This site on the transcription termination/antitermination protein NusG poses a mixed chemical problem: leucine, proline and alanine offer a nonpolar surface, but arginines and glutamates lie close by. A binder must cover the first while accommodating the charges.

Target sequence: MPRWYVIQVGAGRDDIVLERVRRRAAELAEAGEVAPQALARVFSPRYETQAKVKGEYRLVRRRLTPGYLVAASSRPQDLERVCRTAGEFARLLRNEEGFTPLSDDEAAWMAAFTKEGRRAVPMSTAVKEGDEVVVTEGPLLGCAFPVKRIDRHRSTAWLEVTICGRAKEVPVGLRVVARRDGDRRSDS

Starting minibinder, 68 residues: MPRISVEEMRRLFAAATDLFLRVEAAADDDDDDGEFGGLSDEAREAIRERFLAFGERAQEFLRAARRQ

Predicted starting complex, target first:
Amino acid sequence: MPRWYVIQVGAGRDDIVLERVRRRAAELAEAGEVAPQALARVFSPRYETQAKVKGEYRLVRRRLTPGYLVAASSRPQDLERVCRTAGEFARLLRNEEGFTPLSDDEAAWMAAFTKEGRRAVPMSTAVKEGDEVVVTEGPLLGCAFPVKRIDRHRSTAWLEVTICGRAKEVPVGLRVVARRDGDRRSDS
Amino acid sequence: MPRISVEEMRRLFAAATDLFLRVEAAADDDDDDGEFGGLSDEAREAIRERFLAFGERAQEFLRAARRQ
Repeated sequence: MPRWYVIQVGAGRDDIVLERVRRRAAELAEAGEVAPQALARVFSPRYETQAKVKGEYRLVRRRLTPGYLVAASSRPQDLERVCRTAGEFARLLRNEEGFTPLSDDEAAWMAAFTKEGRRAVPMSTAVKEGDEVVVTEGPLLGCAFPVKRIDRHRSTAWLEVTICGRAKEVPVGLRVVARRDGDRRSDS
Repeated sequence: MPRISVEEMRRLFAAATDLFLRVEAAADDDDDDGEFGGLSDEAREAIRERFLAFGERAQEFLRAARRQ
């Protein structure tokens, strides 16, 4: 019954607006103006990747969708009222038909990664075979989103997702290995 | 048979929402070592479910009190 929605915010203001949206939802719920579900599961999704920090590779988290928050809600009208009255720019995305949830594929992916309270997409591994990238390990295995481009230097792949009918690219952590003759992997 | 007043219910609901917001904020911060930083994901989900159930009852109570 809960569906996933997208809240547009100002880039660089993600954490500030998230706090305001949560606080406003609490105020309205206490006043009886929205259901308590309006407080549920609004966050700024992140992804894990590898970065060199002080000379060592470390797993770091970066913002998955700068300028956007996600929310799981069964009451999008309440969520919209919260966003509209938060006192910061926060817009629940909609189209002509109404508030636009994530597609079934996007929602399934989000639900799988938020299972057990996770809010960051872990890294995946893929093999490049010619012009194709085939995910072999990690949470992107079986994911329906096309990989649009890969930055091997930054261990990042860019997926195409659709937000309110608009194609957007989002980063995820992805290590690409070349298909080789079976050389043993160097462990660190 | 003790009865909860409207004012007591308002205070309990506000405390519950404050608790829930603190739990949610701790979940956003990977290196939060405050009061709620050590909660497991299952514990946070259980708190969320109890908060939602309580909040619905609190709102119904307060709504009924306004009709009188």

Every structure here is computed rather than measured, as is every verdict on whether binding rises, falls or holds. Each step makes replacements in the working design, the best binder so far, and they carry forward only where stated.

## Step 1: F20I+G55A

F20, in the binder's first helix, rests on target L39, while G55, in the second, grazes target P36. From what the model says, the pair likely enhances binding, and both carry forward. I20 keeps the L39 contact and A55 settles against P36. Alanine may fill a gap and steady the helix, though either replacement could be responsible.

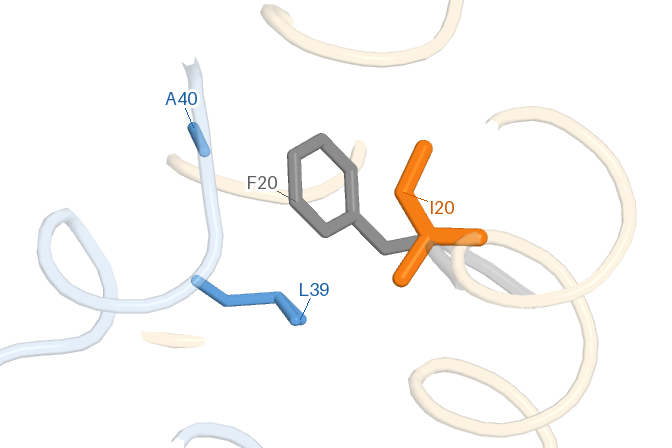
F20I near target L39 and A40, with the old side chain gray, the new orange and target residues blue. Here and below, any dashes link polar atoms that lie close in one sampled model; a bond that most other predictions lack is treated as absent in the text.

## Step 2: A14V+A27K

A14 brushes target E30, and A27 skims target R61 and R119. The double replacement compromises predicted affinity. V14 gains contact with E30, but binder L52 leaves target Q37. Lysine may be unwelcome near the arginines.

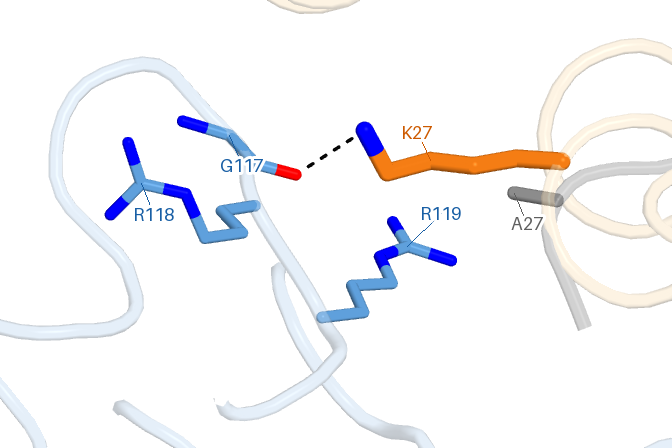
A27K near target G117, R118 and R119.

## Step 3: D41S+E56F

D41 lies against target G117 and R118; E56 touches target P36 and hydrogen-bonds to Q37. With both replaced, modelled affinity holds about steady, and the working design stays. S41 bonds to the backbone of target E116, while F56 hardly reaches P36, so gains and losses may cancel.

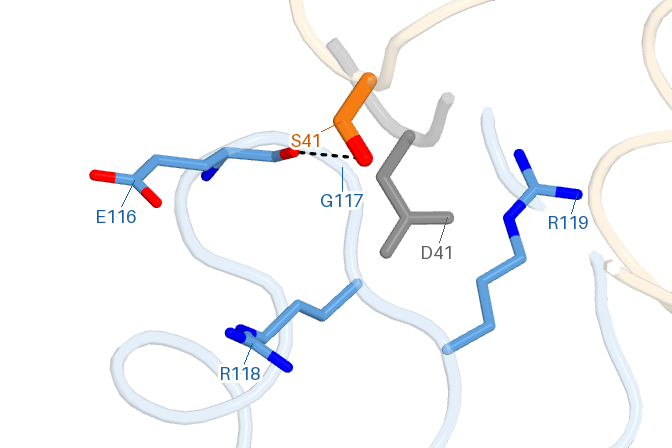
D41S beside target E116 to R119.

## Step 4: E24K+F51M

E24 forms salt bridges with target R22 and R119, and F51 covers target L39. Compared with the working design, the variant's computed binding is far worse. No reliable complex emerges, plausibly because lysine turns attraction to the arginines into repulsion.

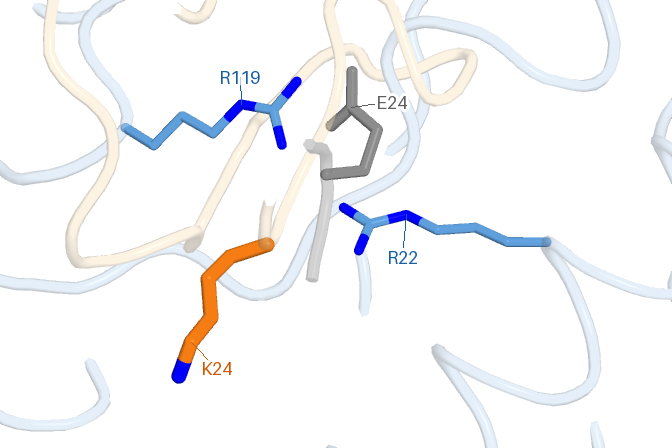
E24K overlaid on the earlier pose, near target R22 and R119.

## Step 5: A55R+E56Q

Both original residues meet target P36, and E56 also bonds to target Q37. This variant brings a large predicted loss of affinity. Its placement is uncertain, but arginine may be too bulky for the space alanine fills.

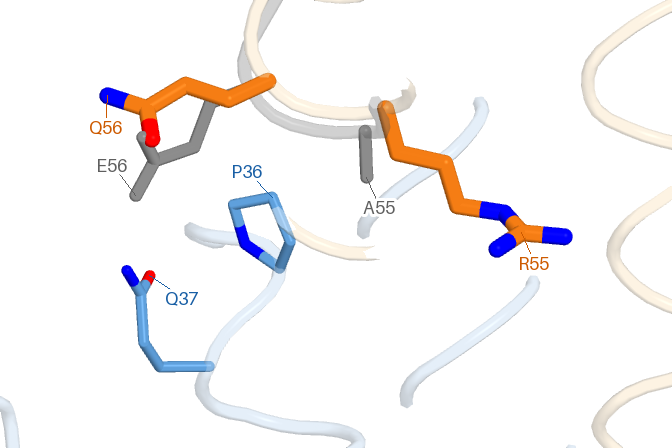
A55R+E56Q overlaid on the earlier pose, near target P36 and Q37.

## Step 6: T17N+A25S

T17 touches target A26 and hydrogen-bonds to E30; A25 grazes target R22. The result is likely a poorer binder than the working design. N17 adds a bond to the A26 backbone, but binder I20 loses target L39. The extra hydrogen bond may not repay the lost nonpolar contact.

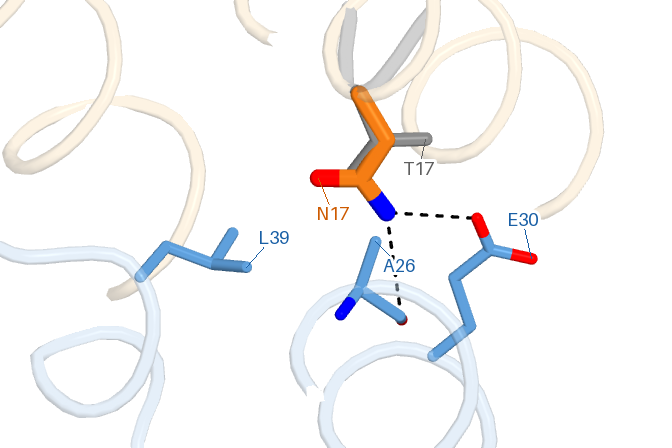
T17N near target A26, E30 and L39.

## Step 7: F51W+Q59L

F51 sits on target L39, and Q59 hydrogen-bonds to the target backbone at A29 and V34. The model suggests that the pair diminishes binding. W51 spreads over target P36, L39 and A40, and L59 meets target A29, E30 and P36. Leucine cannot make glutamine's hydrogen bonds, which may outweigh the added packing.

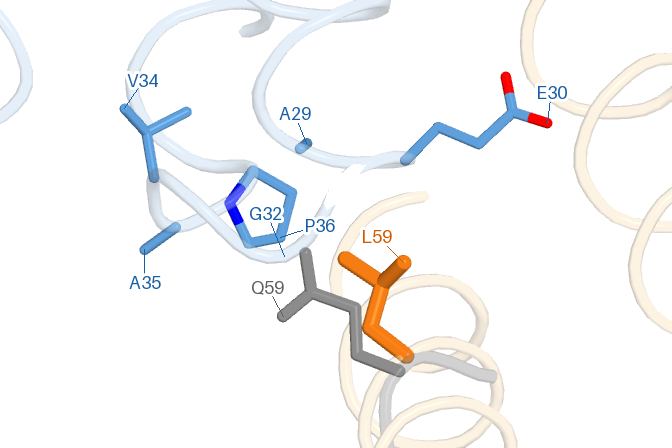
Q59L near target A29, E30, V34 and P36.

## Step 8: D28F+L52E

D28 pairs with target R22, while L52 leans on target P36 and Q37. These replacements severely compromise predicted affinity. The model cannot settle on a bound arrangement. Removing a salt bridge and putting a charge against proline could both be costly.

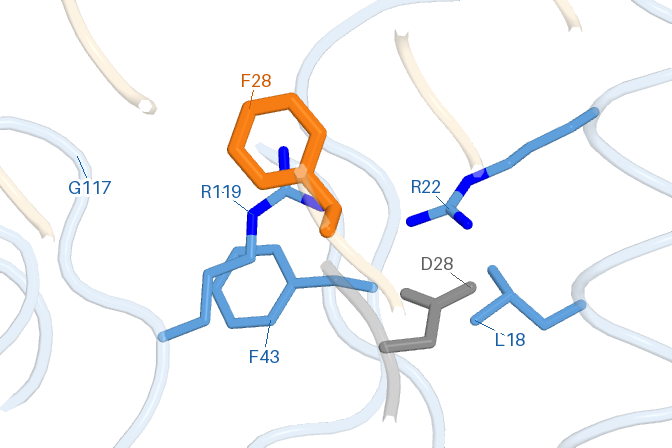
D28F overlaid on the earlier pose, near target R22, F43 and R119.

## Step 9: T17Y+A65E

T17 contacts target A26 and E30; A65 has no lasting partner. With these introduced, computed affinity falls sharply. Y17 reaches target L39 and the P36 backbone, while E65 stays unengaged. Binder F51, L52 and E56 each lose a contact, suggesting that the ring pushes the second helix away.

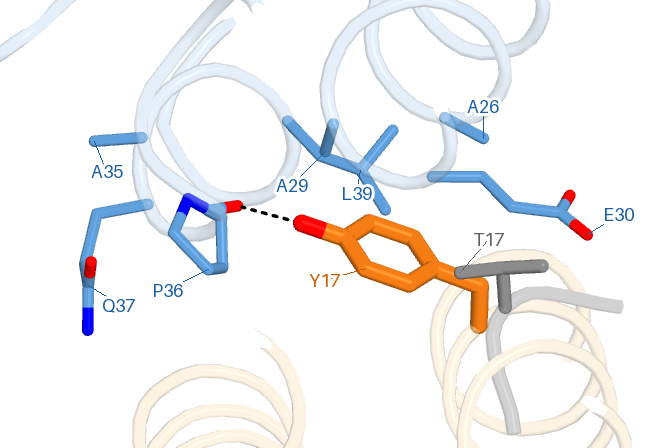
T17Y near target A26, A29, P36 and L39.

## Step 10: T17W+L21Y

One helical turn from T17 and its bond to target E30, L21 nestles against target R22, R23 and L39. Predicted binding is judged far worse than the working design's. No dependable pose results; two large rings probably overcrowd this face.

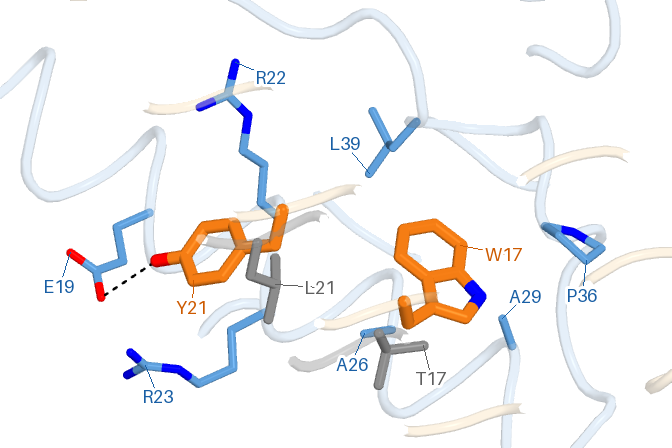
T17W+L21Y near target R22, R23, A26 and L39.

## Step 11: A25R+A27Y

A25 only brushes target R22, as A27 does target R61 and R119. The variant gives a predicted loss of affinity. Y27 lies against R119, but R25 comes close to target R23, and repulsion may outweigh the new contact.

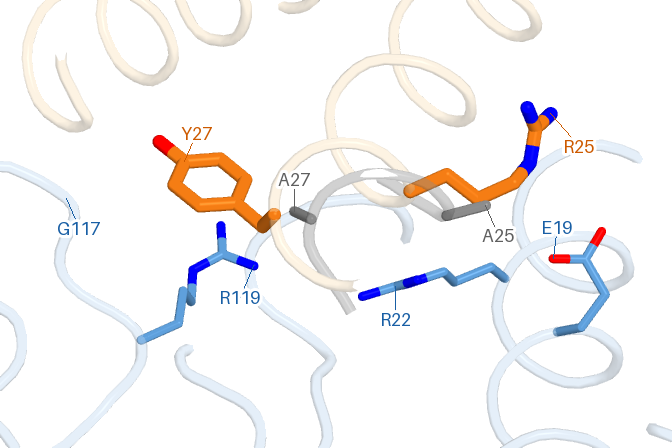
A25R+A27Y near target E19, R22 and R119.

## Step 12: L21Y+F51D

L21 and F51 both help cover target L39. This is likely a much poorer binder than the working design. The model offers no trustworthy complex, but tyrosine may crowd the patch, and aspartate is a poor partner for leucine.

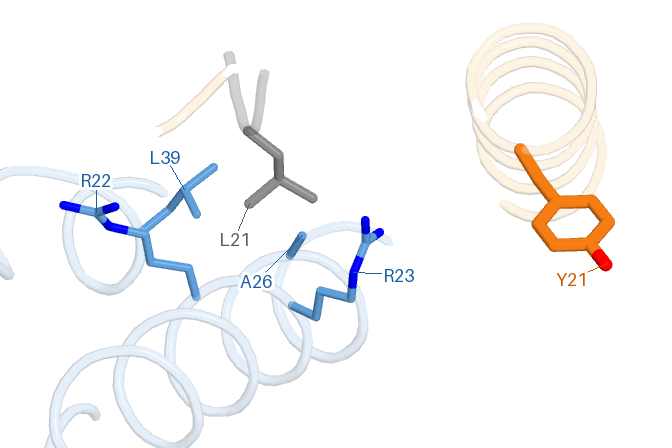
L21Y overlaid on the earlier pose, near target R22, R23 and L39.

## Step 13: T17Y+E42H

T17 meets target A26 and E30, and E42 sits near the like charge of target E116. According to the model, the pair likely weakens binding greatly. H42 forms a backbone bond with E116 and Y17 bonds to target P36, but binder I20 and F51 both lose target L39. Tyrosine again seems to disturb neighbouring packing.

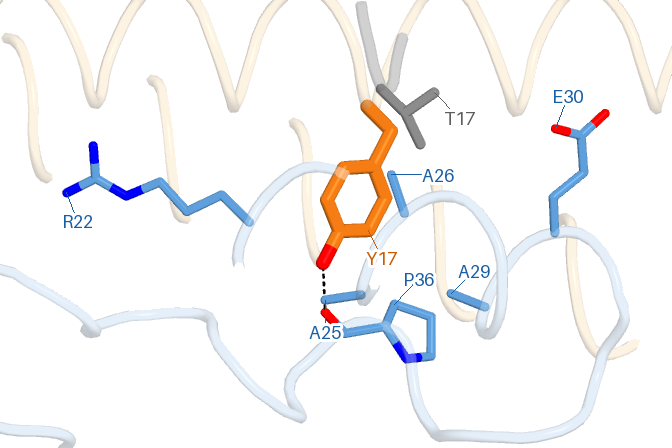
T17Y near target A26, E30 and P36.

## Step 14: T17F+A55H

T17 rests on target A26 and E30, and A55 on target P36. The double replacement sharply reduces expected affinity. The binder cannot be placed reliably, perhaps because neither site has room for a ring.

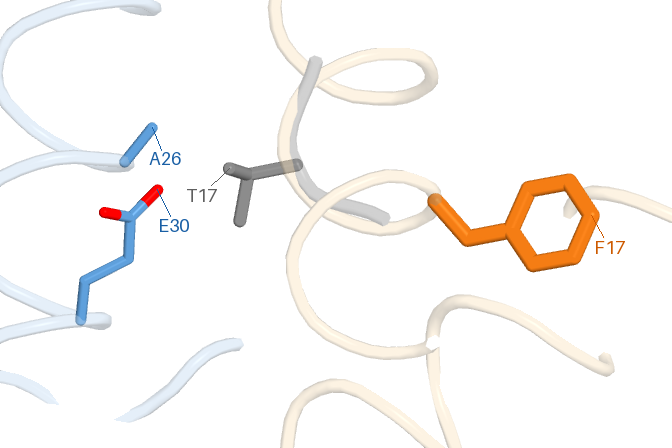
T17F overlaid on the earlier pose, near target A26 and E30.

## Step 15: E24D+L62N

E24 bridges target R22 and R119, and L62 skims target E30. With both replaced, predicted affinity falls. D24 keeps the bridges, but N62 has no stable contact, and binder T17 and I20 lose packing. The shorter acid may pull the helix out of position, or asparagine may destabilize the fold.

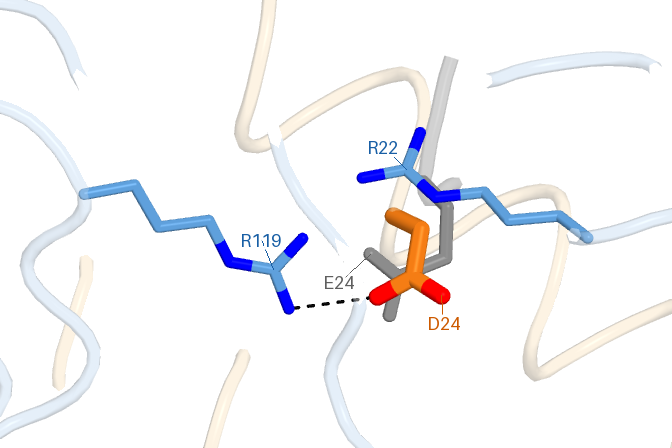
E24D near target R22 and R119.

## Step 16: T17L+D18E

T17 touches target A26 and bonds to E30; D18 has no consistent partner. Against the working design, computed binding is judged better, and both replacements carry forward. L17 contacts target A29, E30 and L39, while E18 forms a salt bridge with target R23. Leucine may reach the nonpolar patch without a ring's rigid bulk, and glutamate's extra length may help. Together they apparently outweigh lost contacts, including those to target Q37.

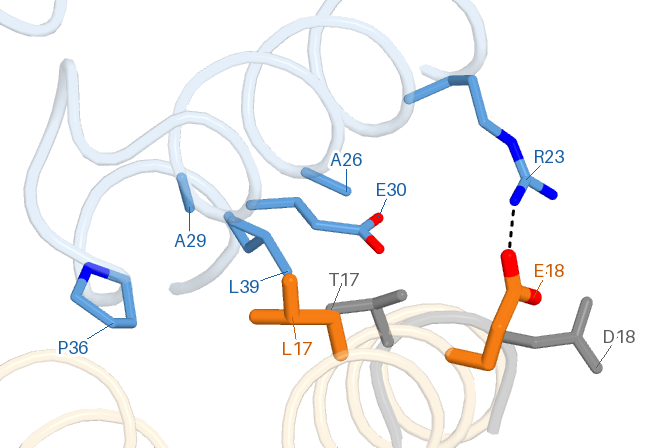
T17L+D18E near target R23, A29, E30 and L39.

## Step 17: F13L+D30P

F13 covers target A29, E30 and P36, and D30, in the binder's loop, pairs with target R61. The prediction is rough parity, so the working design stays. L13 retains only E30, and P30 loses the bridge. The contacts do not readily explain why this costs so little.

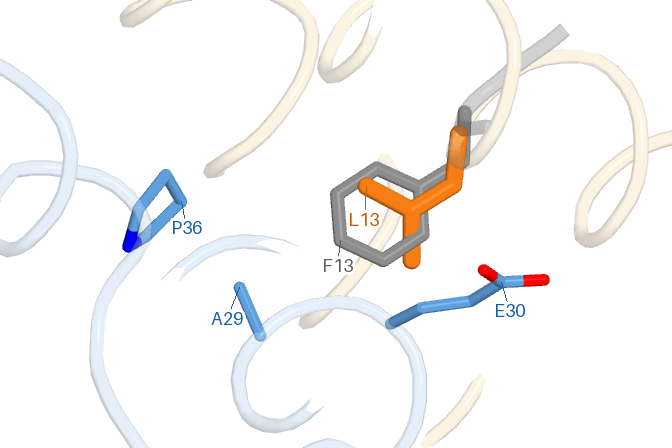
F13L near target A29, E30 and P36.

## Step 18: R22K+E24H

The binder's own R22 makes no lasting target contact, whereas E24 bridges target R22 and R119. The variant is likely a far poorer binder than the working design. No convincing complex forms, probably because histidine lacks the negative charge those arginines attract.

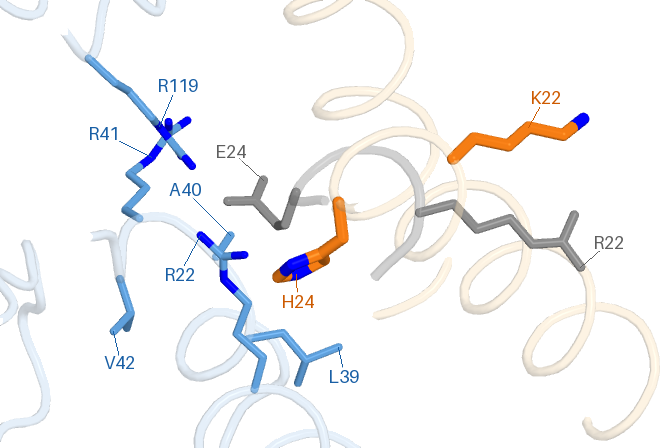
R22K+E24H overlaid on the earlier pose, near target R22 and R119.

## What the predictions favor

The best design carries T17L+D18E+F20I+G55A and is predicted to bind far better than the start, with a confidently modelled interface.

Final sequence: MPRISVEEMRRLFAAALELILRVEAAADDDDDDGEFGGLSDEAREAIRERFLAFAERAQEFLRAARRQ

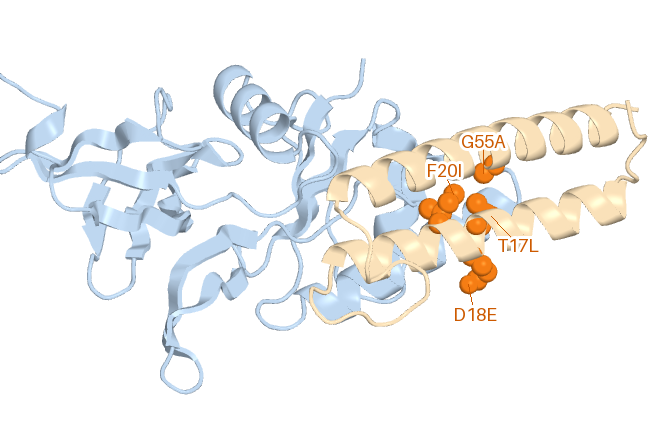
The final complex, with the target pale blue, the binder pale orange and the changed side chains as orange spheres.

The predictions favor aliphatic side chains at binder positions 17, 20 and 21 around target L39, with leucine at 52 and a small alanine at 55 against target P36. Around this core they favor acids facing the target's arginines: E18 for R23, E24 for R22 and R119, D28 for R22, and E45 and E49 for R41. Binder Q59 adds hydrogen bonds to the target backbone, while positions 13 and 30 appear more forgiving.

Because replacements come in pairs, individual roles remain inferences. Still, the predictions argue against aromatic rings at binder positions 17 and 21, bulk at 55, acids at 51 and 52, positive charge at 24, 25 and 27, and giving up the glutamate at 24.